Fitting an antibody to a charged helical surface

How does an antibody grip a surface where arginines, carboxylates and aromatic rings lie side by side? Charged groups give up water reluctantly, while rings need close-fitting neighbours. That was the problem posed by this site on an HTH cro/C1-type domain-containing protein from Sphingobacteriaceae. The structures and binding effects described here all came from computation, and none was measured.

The target sequence was: MAVHQGDIIERVIRRQGHSLTDLAKLTGVNRRSIYNWFLQPKLKPENIIKIGQAIHHDFSVEFPAQFVPEDFIVPEKPAMVKEETFDAWKEKYIDLLERYNLLLRIANGEVQVPAMHLKSENSASDLIAGS

The starting antibody Fv was: VH: EVQLQESGPSLVKPSQTLSLTCSVTGDSITDYPWNWIRKFPGNKLEYMGYISFTGLTEYNPSLKSRISITRDTSKNQYYLQLNSVTTEDTATYYCARNDEDSYMQYWGQGTTLTVSS VL: DVLMTQTPLSLPVSLGDQASISCRSSQSLLHSDGNNNLEWYLQKPGQSPKLLIYKATNRLSGVPDRFSGSGSGTDFTLKISRVEAEDLGVYYCFQRRHSPFTFGAGTKLELK

Here is the predicted structure of the unmutated complex.
């Protein structure tokens, strides 16, 4: 099955009316990078996760063999509570370090990505108005 | 500044195919989404669909079996084709380009098409 | 399809009046990212629609500050603080949150 991931992702973004300027800001890339993503038949899984988190869309619907819904849950925002601020920042810092170390280990081939499940079809059937 | 201009017939008979052209100047159609919108008698607006810079098309499901949006990048034009028209397709047709923030900022003047026998 | 209900359908005013136009959607237009994908367009007689407001509250560059948009979720309002002759025409709300994208039926702003 030849699945063009960039087309599917663009279709979802257009159907939901998202700003590409906002998406670029939220994902930390420029608009040209987003255009290039739309042209690619296969994207890096971490980029699909970034896009889905930025637009609050569960791409396991479109790509069930690669993702589960939990991949697209936006990380919990830190609570800006004045009390126990040091402990909150310490936990946030440790969490960021652990995520960074996990990413480094994945990039080095030391840890496998969580299991993925193949699912058959596109579930998006509605026409997307251009954005 | 980008400018859009619709062109095509003003009268079409029922069951025929409507073909409209949007001619674009001041920008390339190889960027942004390019839309078709129509306004019925009585001022109701309907969003019909788009073609994006990647060539991706999406259509209003109410029109999906009859509509086709295409482009010719060498002429800097994009097109609307609507098959099997009826008197309910009588409308003023607009082409429009999205801005970078995904809203329709640039519109053509509109072209009025009547479907009548 | 998301139904966009505008009230009133006709709004007679005198120049200098404040005008207020309501738009209600049958489904929430709020994304979980905090944006409302609701737009306001004005179509003057003999012209094409022109965008005034995007994301419910943002004025397009060049739109006078007498226009303001407000609301969230399903209830939205366009206000014109002092109506001028060039503001007359038909106002449409438009949602791009849910496919297919839909317009309201329009509100005609006209002189008494």

HC and LC mark the antibody's heavy and light chains, each numbered sequentially. At the outset, HC loops covered the target's Glu10, Arg11, Arg14 and Tyr35, while LC loops reached its Gln16, His18 and His56. Both chains met target Arg15. Each candidate was built on, and compared with, the incumbent, the best design up to that point.

The first candidate, HC Tyr50→Trp / HC Thr54→Ser, was predicted to bind better and became the incumbent. Tryptophan lay against target Arg14, as tyrosine had, perhaps offering it a broader aromatic face. Serine largely gave up threonine's hydrogen bond to target Glu10 and its contact with Leu39. The pose shifted, bringing HC Phe53 onto that leucine. Neither replacement could be credited alone.

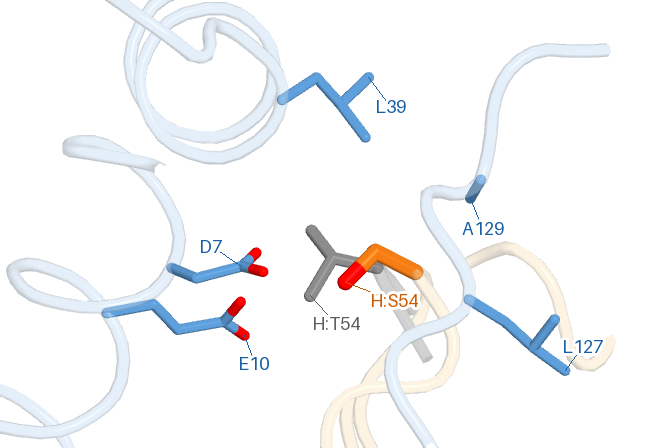
HC Thr54→Ser near target Glu10 and Leu39, with the old side chain gray, the new one orange and target residues blue. Throughout, dashed lines are the polar contacts of just the one model drawn; only those that persist from model to model count as bonds in the text.

HC Glu58→Tyr ranked far worse. The glutamate had formed salt bridges with target Arg11 and Arg15, and with tyrosine no reliable complex emerged. A bulky neutral ring was probably a poor substitute for a negative charge between these arginines.

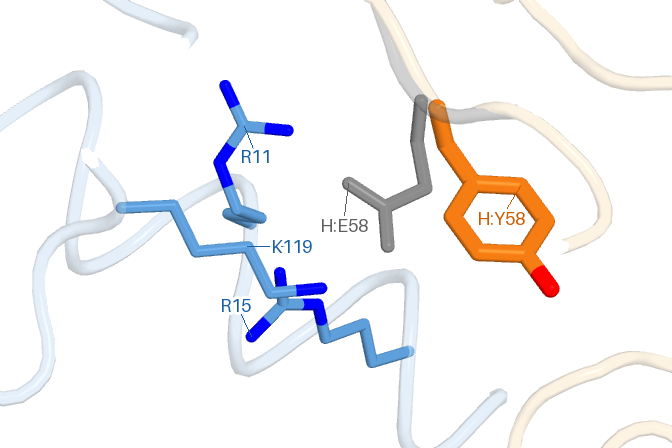
HC Glu58→Tyr with target Arg11 and Arg15.

For HC Ser54→Val / LC Lys55→His / LC His98→Tyr, predicted affinity was much lower. LC Lys55 had paired with target Asp22, whereas the other replaced residues had only grazed the target. Losing that salt bridge may have mattered, but the candidate could not be placed with confidence, so the cause stayed open.

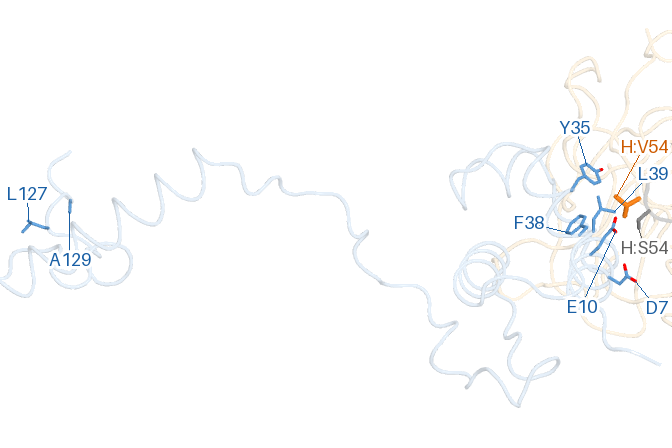
HC Ser54→Val near target Asp7, Glu10 and Leu39.

HC Tyr103→Ile / LC Ser32→Thr / LC Arg96→Lys was predicted to weaken binding greatly. LC Arg96 had rested on target Gly17 with a hydrogen bond between their backbones, and lysine only brushed that loop. Threonine still hydrogen-bonded to target His56, now at its backbone, while isoleucine lost tyrosine's faint contact with target Ser19. Chemically similar replacements could thus accompany a looser fit.

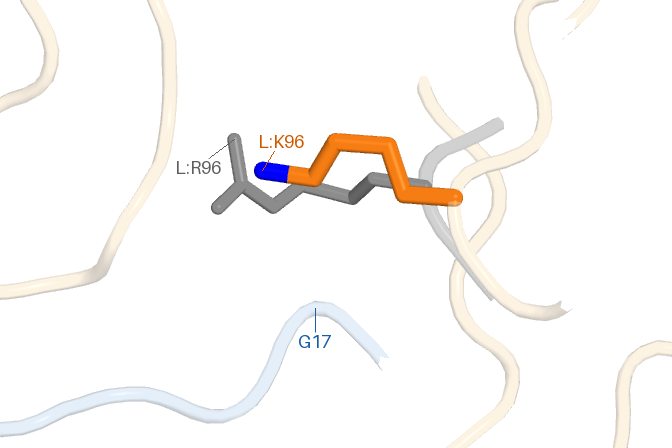
LC Arg96→Lys beside target Gly17.

HC Asn98→Ser ranked better and was carried forward. Neither residue made steady contact with the target, but nearby HC Glu100 gained a backbone hydrogen bond with target Leu20 and a hydrogen bond to Thr21. The smaller side chain may have helped indirectly, by letting the third HC loop settle differently.

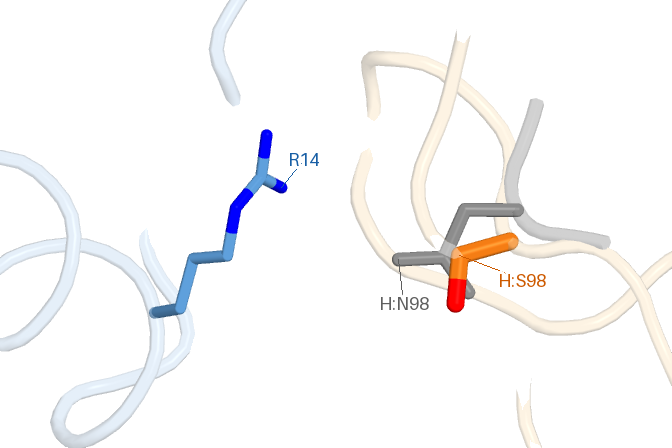
HC Asn98→Ser near target Arg14.

With HC Trp50→Glu, the antibody was predicted to bind worse. Glutamate formed a salt bridge with target Arg14 in place of the ring's packing, and HC Phe53 lost contact with target Glu10. An arginine offers a flat surface as well as a charge, and covering that surface was apparently worth more here than pairing the charge.

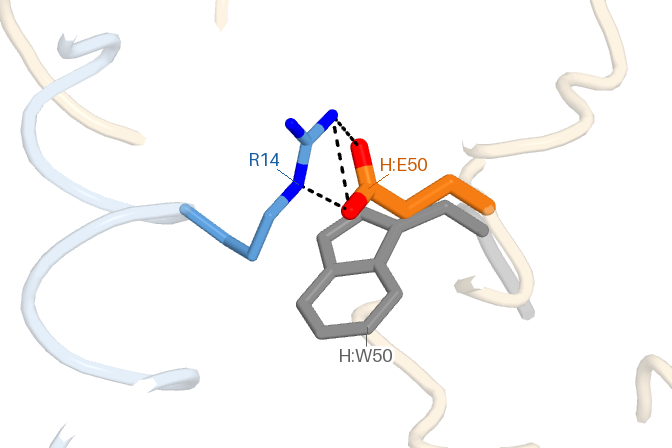
HC Trp50→Glu beside target Arg14.

Predicted affinity was also lower for LC Phe101→Glu. Phenylalanine had leaned on target Arg15, whereas glutamate found no lasting partner on the target. The likely cost was lost packing with no salt bridge in return.

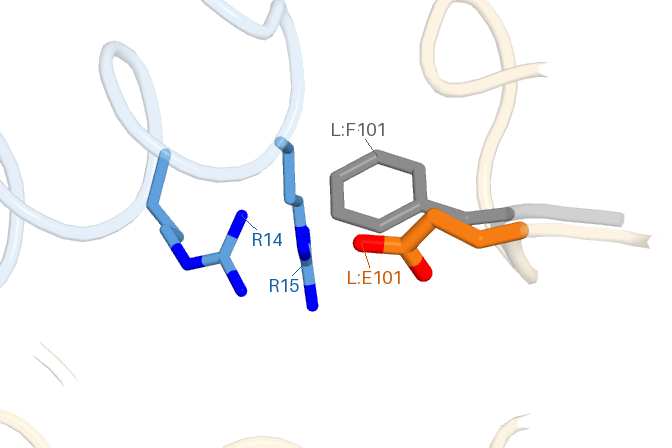
LC Phe101→Glu near target Arg14 and Arg15.

HC Ser52→Ile / LC Ser32→Met / LC Phe101→Leu ranked much worse. Isoleucine pressed against target Glu10 and Arg14, which serine had only skimmed. However, methionine lost the hydrogen bonds to target His56, and leucine fell away from Arg15. Elsewhere, HC Asp31 let go of target Arg31 and Tyr35. The new packing seemingly could not offset these losses.

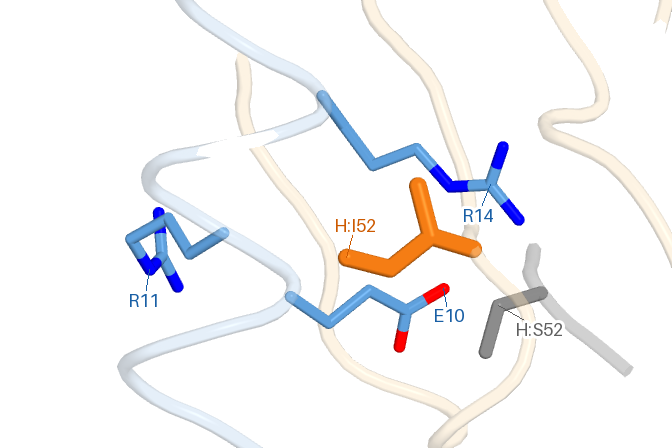
HC Ser52→Ile among target Glu10, Arg11 and Arg14.

HC Tyr32→Ile / HC Leu56→Met / HC Asp101→Glu was predicted to bind far worse. The tyrosine had contacted target Arg31 and Tyr35, the leucine had covered Asp7, Glu10 and Arg11, and the aspartate had hydrogen-bonded to Ser19 and Thr21. With all the HC loops altered at once, no dependable pose remained to show which change mattered.

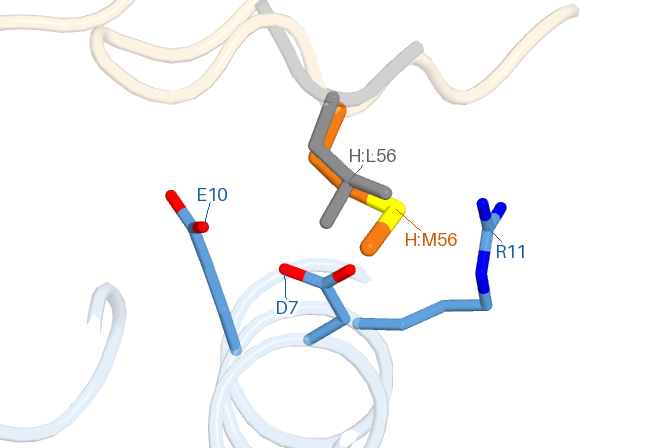
HC Leu56→Met with target Asp7, Glu10 and Arg11.

HC Glu58→Asp / LC Ser32→Phe / LC Arg97→Glu was predicted to strengthen binding and became the incumbent. The shorter aspartate kept the salt bridges to target Arg11 and Arg15. Phenylalanine traded serine's hydrogen bonds to target His56 for packing across His18, Ile55 and His56, a patch plausibly suited to a ring. LC position 97 stayed peripheral, though its reversed charge may have suited the nearby arginine. HC Glu100 also gained a salt bridge to target Arg14. The gain belonged to the set as a whole.

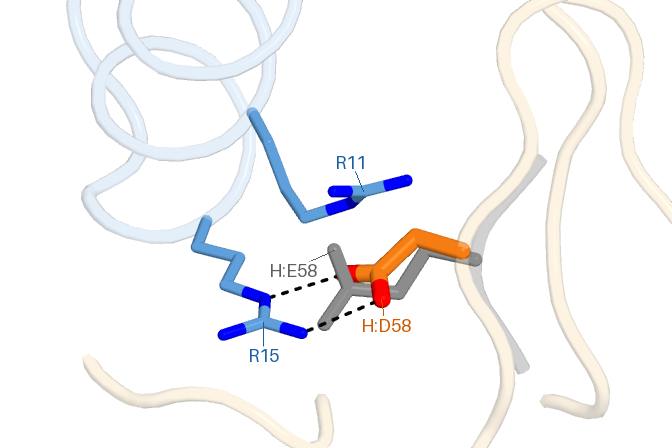
HC Glu58→Asp beside target Arg11 and Arg15.

HC Asp58→Trp / LC Phe32→Met / LC Ser99→Asp ranked far worse and gave no trustworthy pose. It removed the carboxylate facing target Arg11 and Arg15, the ring on the histidine patch and a serine touching Arg15. The result echoed the earlier tyrosine at HC position 58, although here the blame could not be assigned.

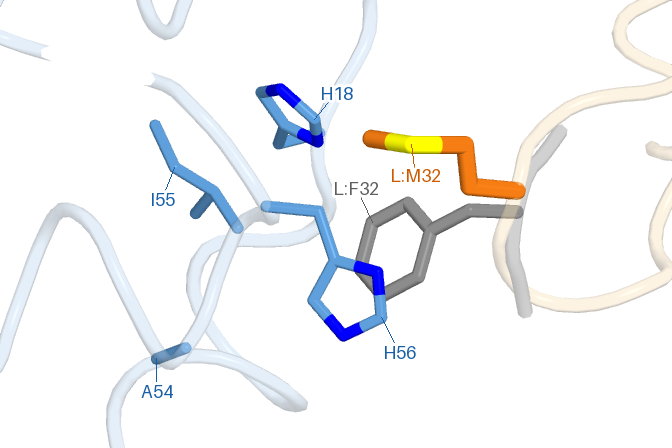
LC Phe32→Met with target His18, Ile55 and His56.

Predicted affinity was far lower with HC Ser54→Gly / HC Asp101→Pro / LC His31→Arg. Glycine lost the hydrogen bond that serine had by then formed with target Glu10. Proline touched target Ser19 but lacked aspartate's hydrogen bonds to it and to Thr21. Arginine kept histidine's bond to target His18 and added bonds to Gln16 and the Ile55 backbone, which apparently did not compensate.

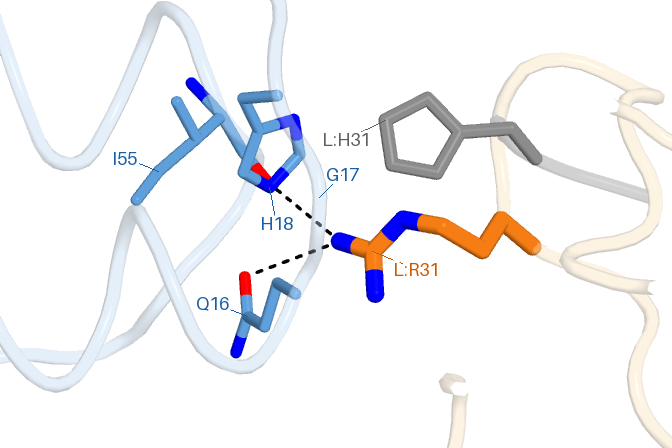
LC His31→Arg among target Gln16, His18 and Ile55.

HC Leu56→Ala / HC Asp58→His / LC Phe32→His was predicted to weaken binding sharply. The modelled placement was too uncertain to yield new contacts. Less cover for target Asp7, Glu10 and Arg11, no carboxylate for Arg11 and Arg15, and a more polar ring beside Ile55 could each have contributed.

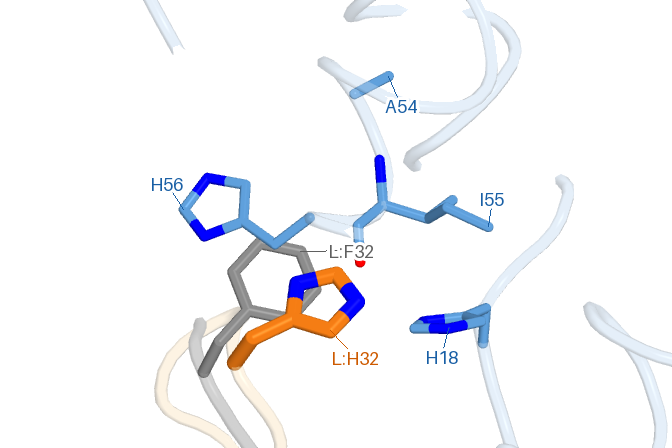
LC Phe32→His with target His18, Ile55 and His56.

LC Phe32→Ile / LC Phe101→Leu was predicted to bind much worse. Isoleucine retained target His56 but lost His18 and Ile55, while leucine scarcely reached Arg15. HC Glu100 also lost its salt bridge to target Arg14. Both replacements remained hydrophobic, which suggested that ring size or shape mattered in at least one position.

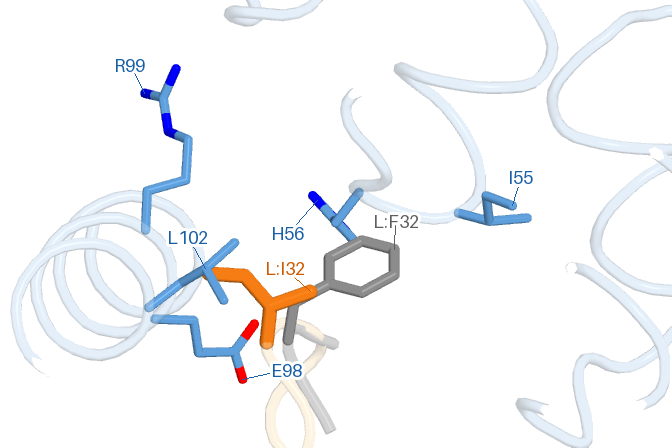
LC Phe32→Ile near target Ile55 and His56.

HC Ser52→Asp / LC Phe32→Leu / LC Phe101→Thr ranked far worse. Serine had hydrogen-bonded to target Glu10, and aspartate put a like charge beside it, probably causing repulsion. Leucine touched only His56 of the target patch that phenylalanine had spanned. Threonine still met target Arg15, so that contact alone did not preserve the ranking.

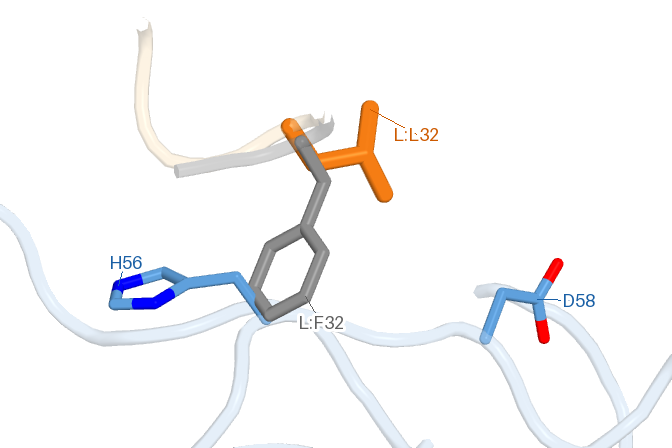
LC Phe32→Leu near target His56 and Asp58.

The best design overall carried HC Tyr50→Trp / HC Thr54→Ser / HC Glu58→Asp / HC Asn98→Ser / LC Ser32→Phe / LC Arg97→Glu. It was predicted to bind far better than the starting antibody, with a confidently modelled interface.

Its sequence was: VH: EVQLQESGPSLVKPSQTLSLTCSVTGDSITDYPWNWIRKFPGNKLEYMGWISFSGLTDYNPSLKSRISITRDTSKNQYYLQLNSVTTEDTATYYCARSDEDSYMQYWGQGTTLTVSS VL: DVLMTQTPLSLPVSLGDQASISCRSSQSLLHFDGNNNLEWYLQKPGQSPKLLIYKATNRLSGVPDRFSGSGSGTDFTLKISRVEAEDLGVYYCFQREHSPFTFGAGTKLELK

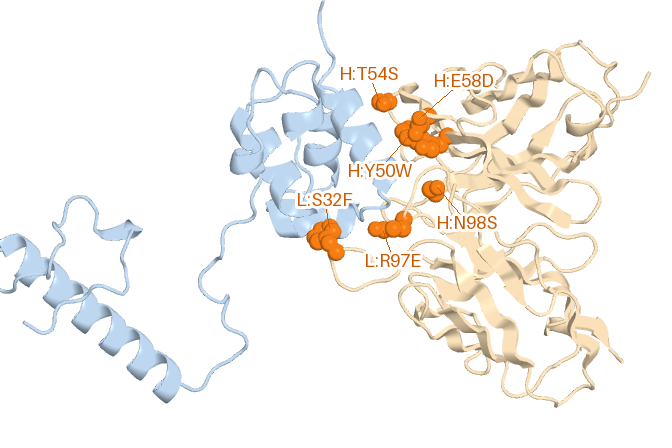
The final complex, with the target pale blue, the antibody pale orange and side chains that differed from the start as orange spheres.

What, then, did this target want? The predictions favored different partners for different arginines: a carboxylate at HC position 58 for target Arg11 and Arg15, and aromatic rings at HC position 50 for Arg14 and LC position 101 for Arg15. Single replacements supported each of these preferences.

With less certainty, because the evidence came from combined replacements, they favored phenylalanine at LC position 32 over target His18, Ile55 and His56. The same held for small hydroxyl side chains at HC positions 52 and 54 beside target Glu10, leucine at HC position 56, and aspartate at HC position 101 for target Ser19 and Thr21. HC Asp31, Tyr32 and Phe53 were modelled around target Tyr35, and serine at HC position 98 was favored without steady target contact.

The predictions argued against bulky rings at HC position 58, against swapping the arginine-facing rings for acids and, more tentatively, against an acid beside target Glu10 or aliphatic substitutes for the LC phenylalanines.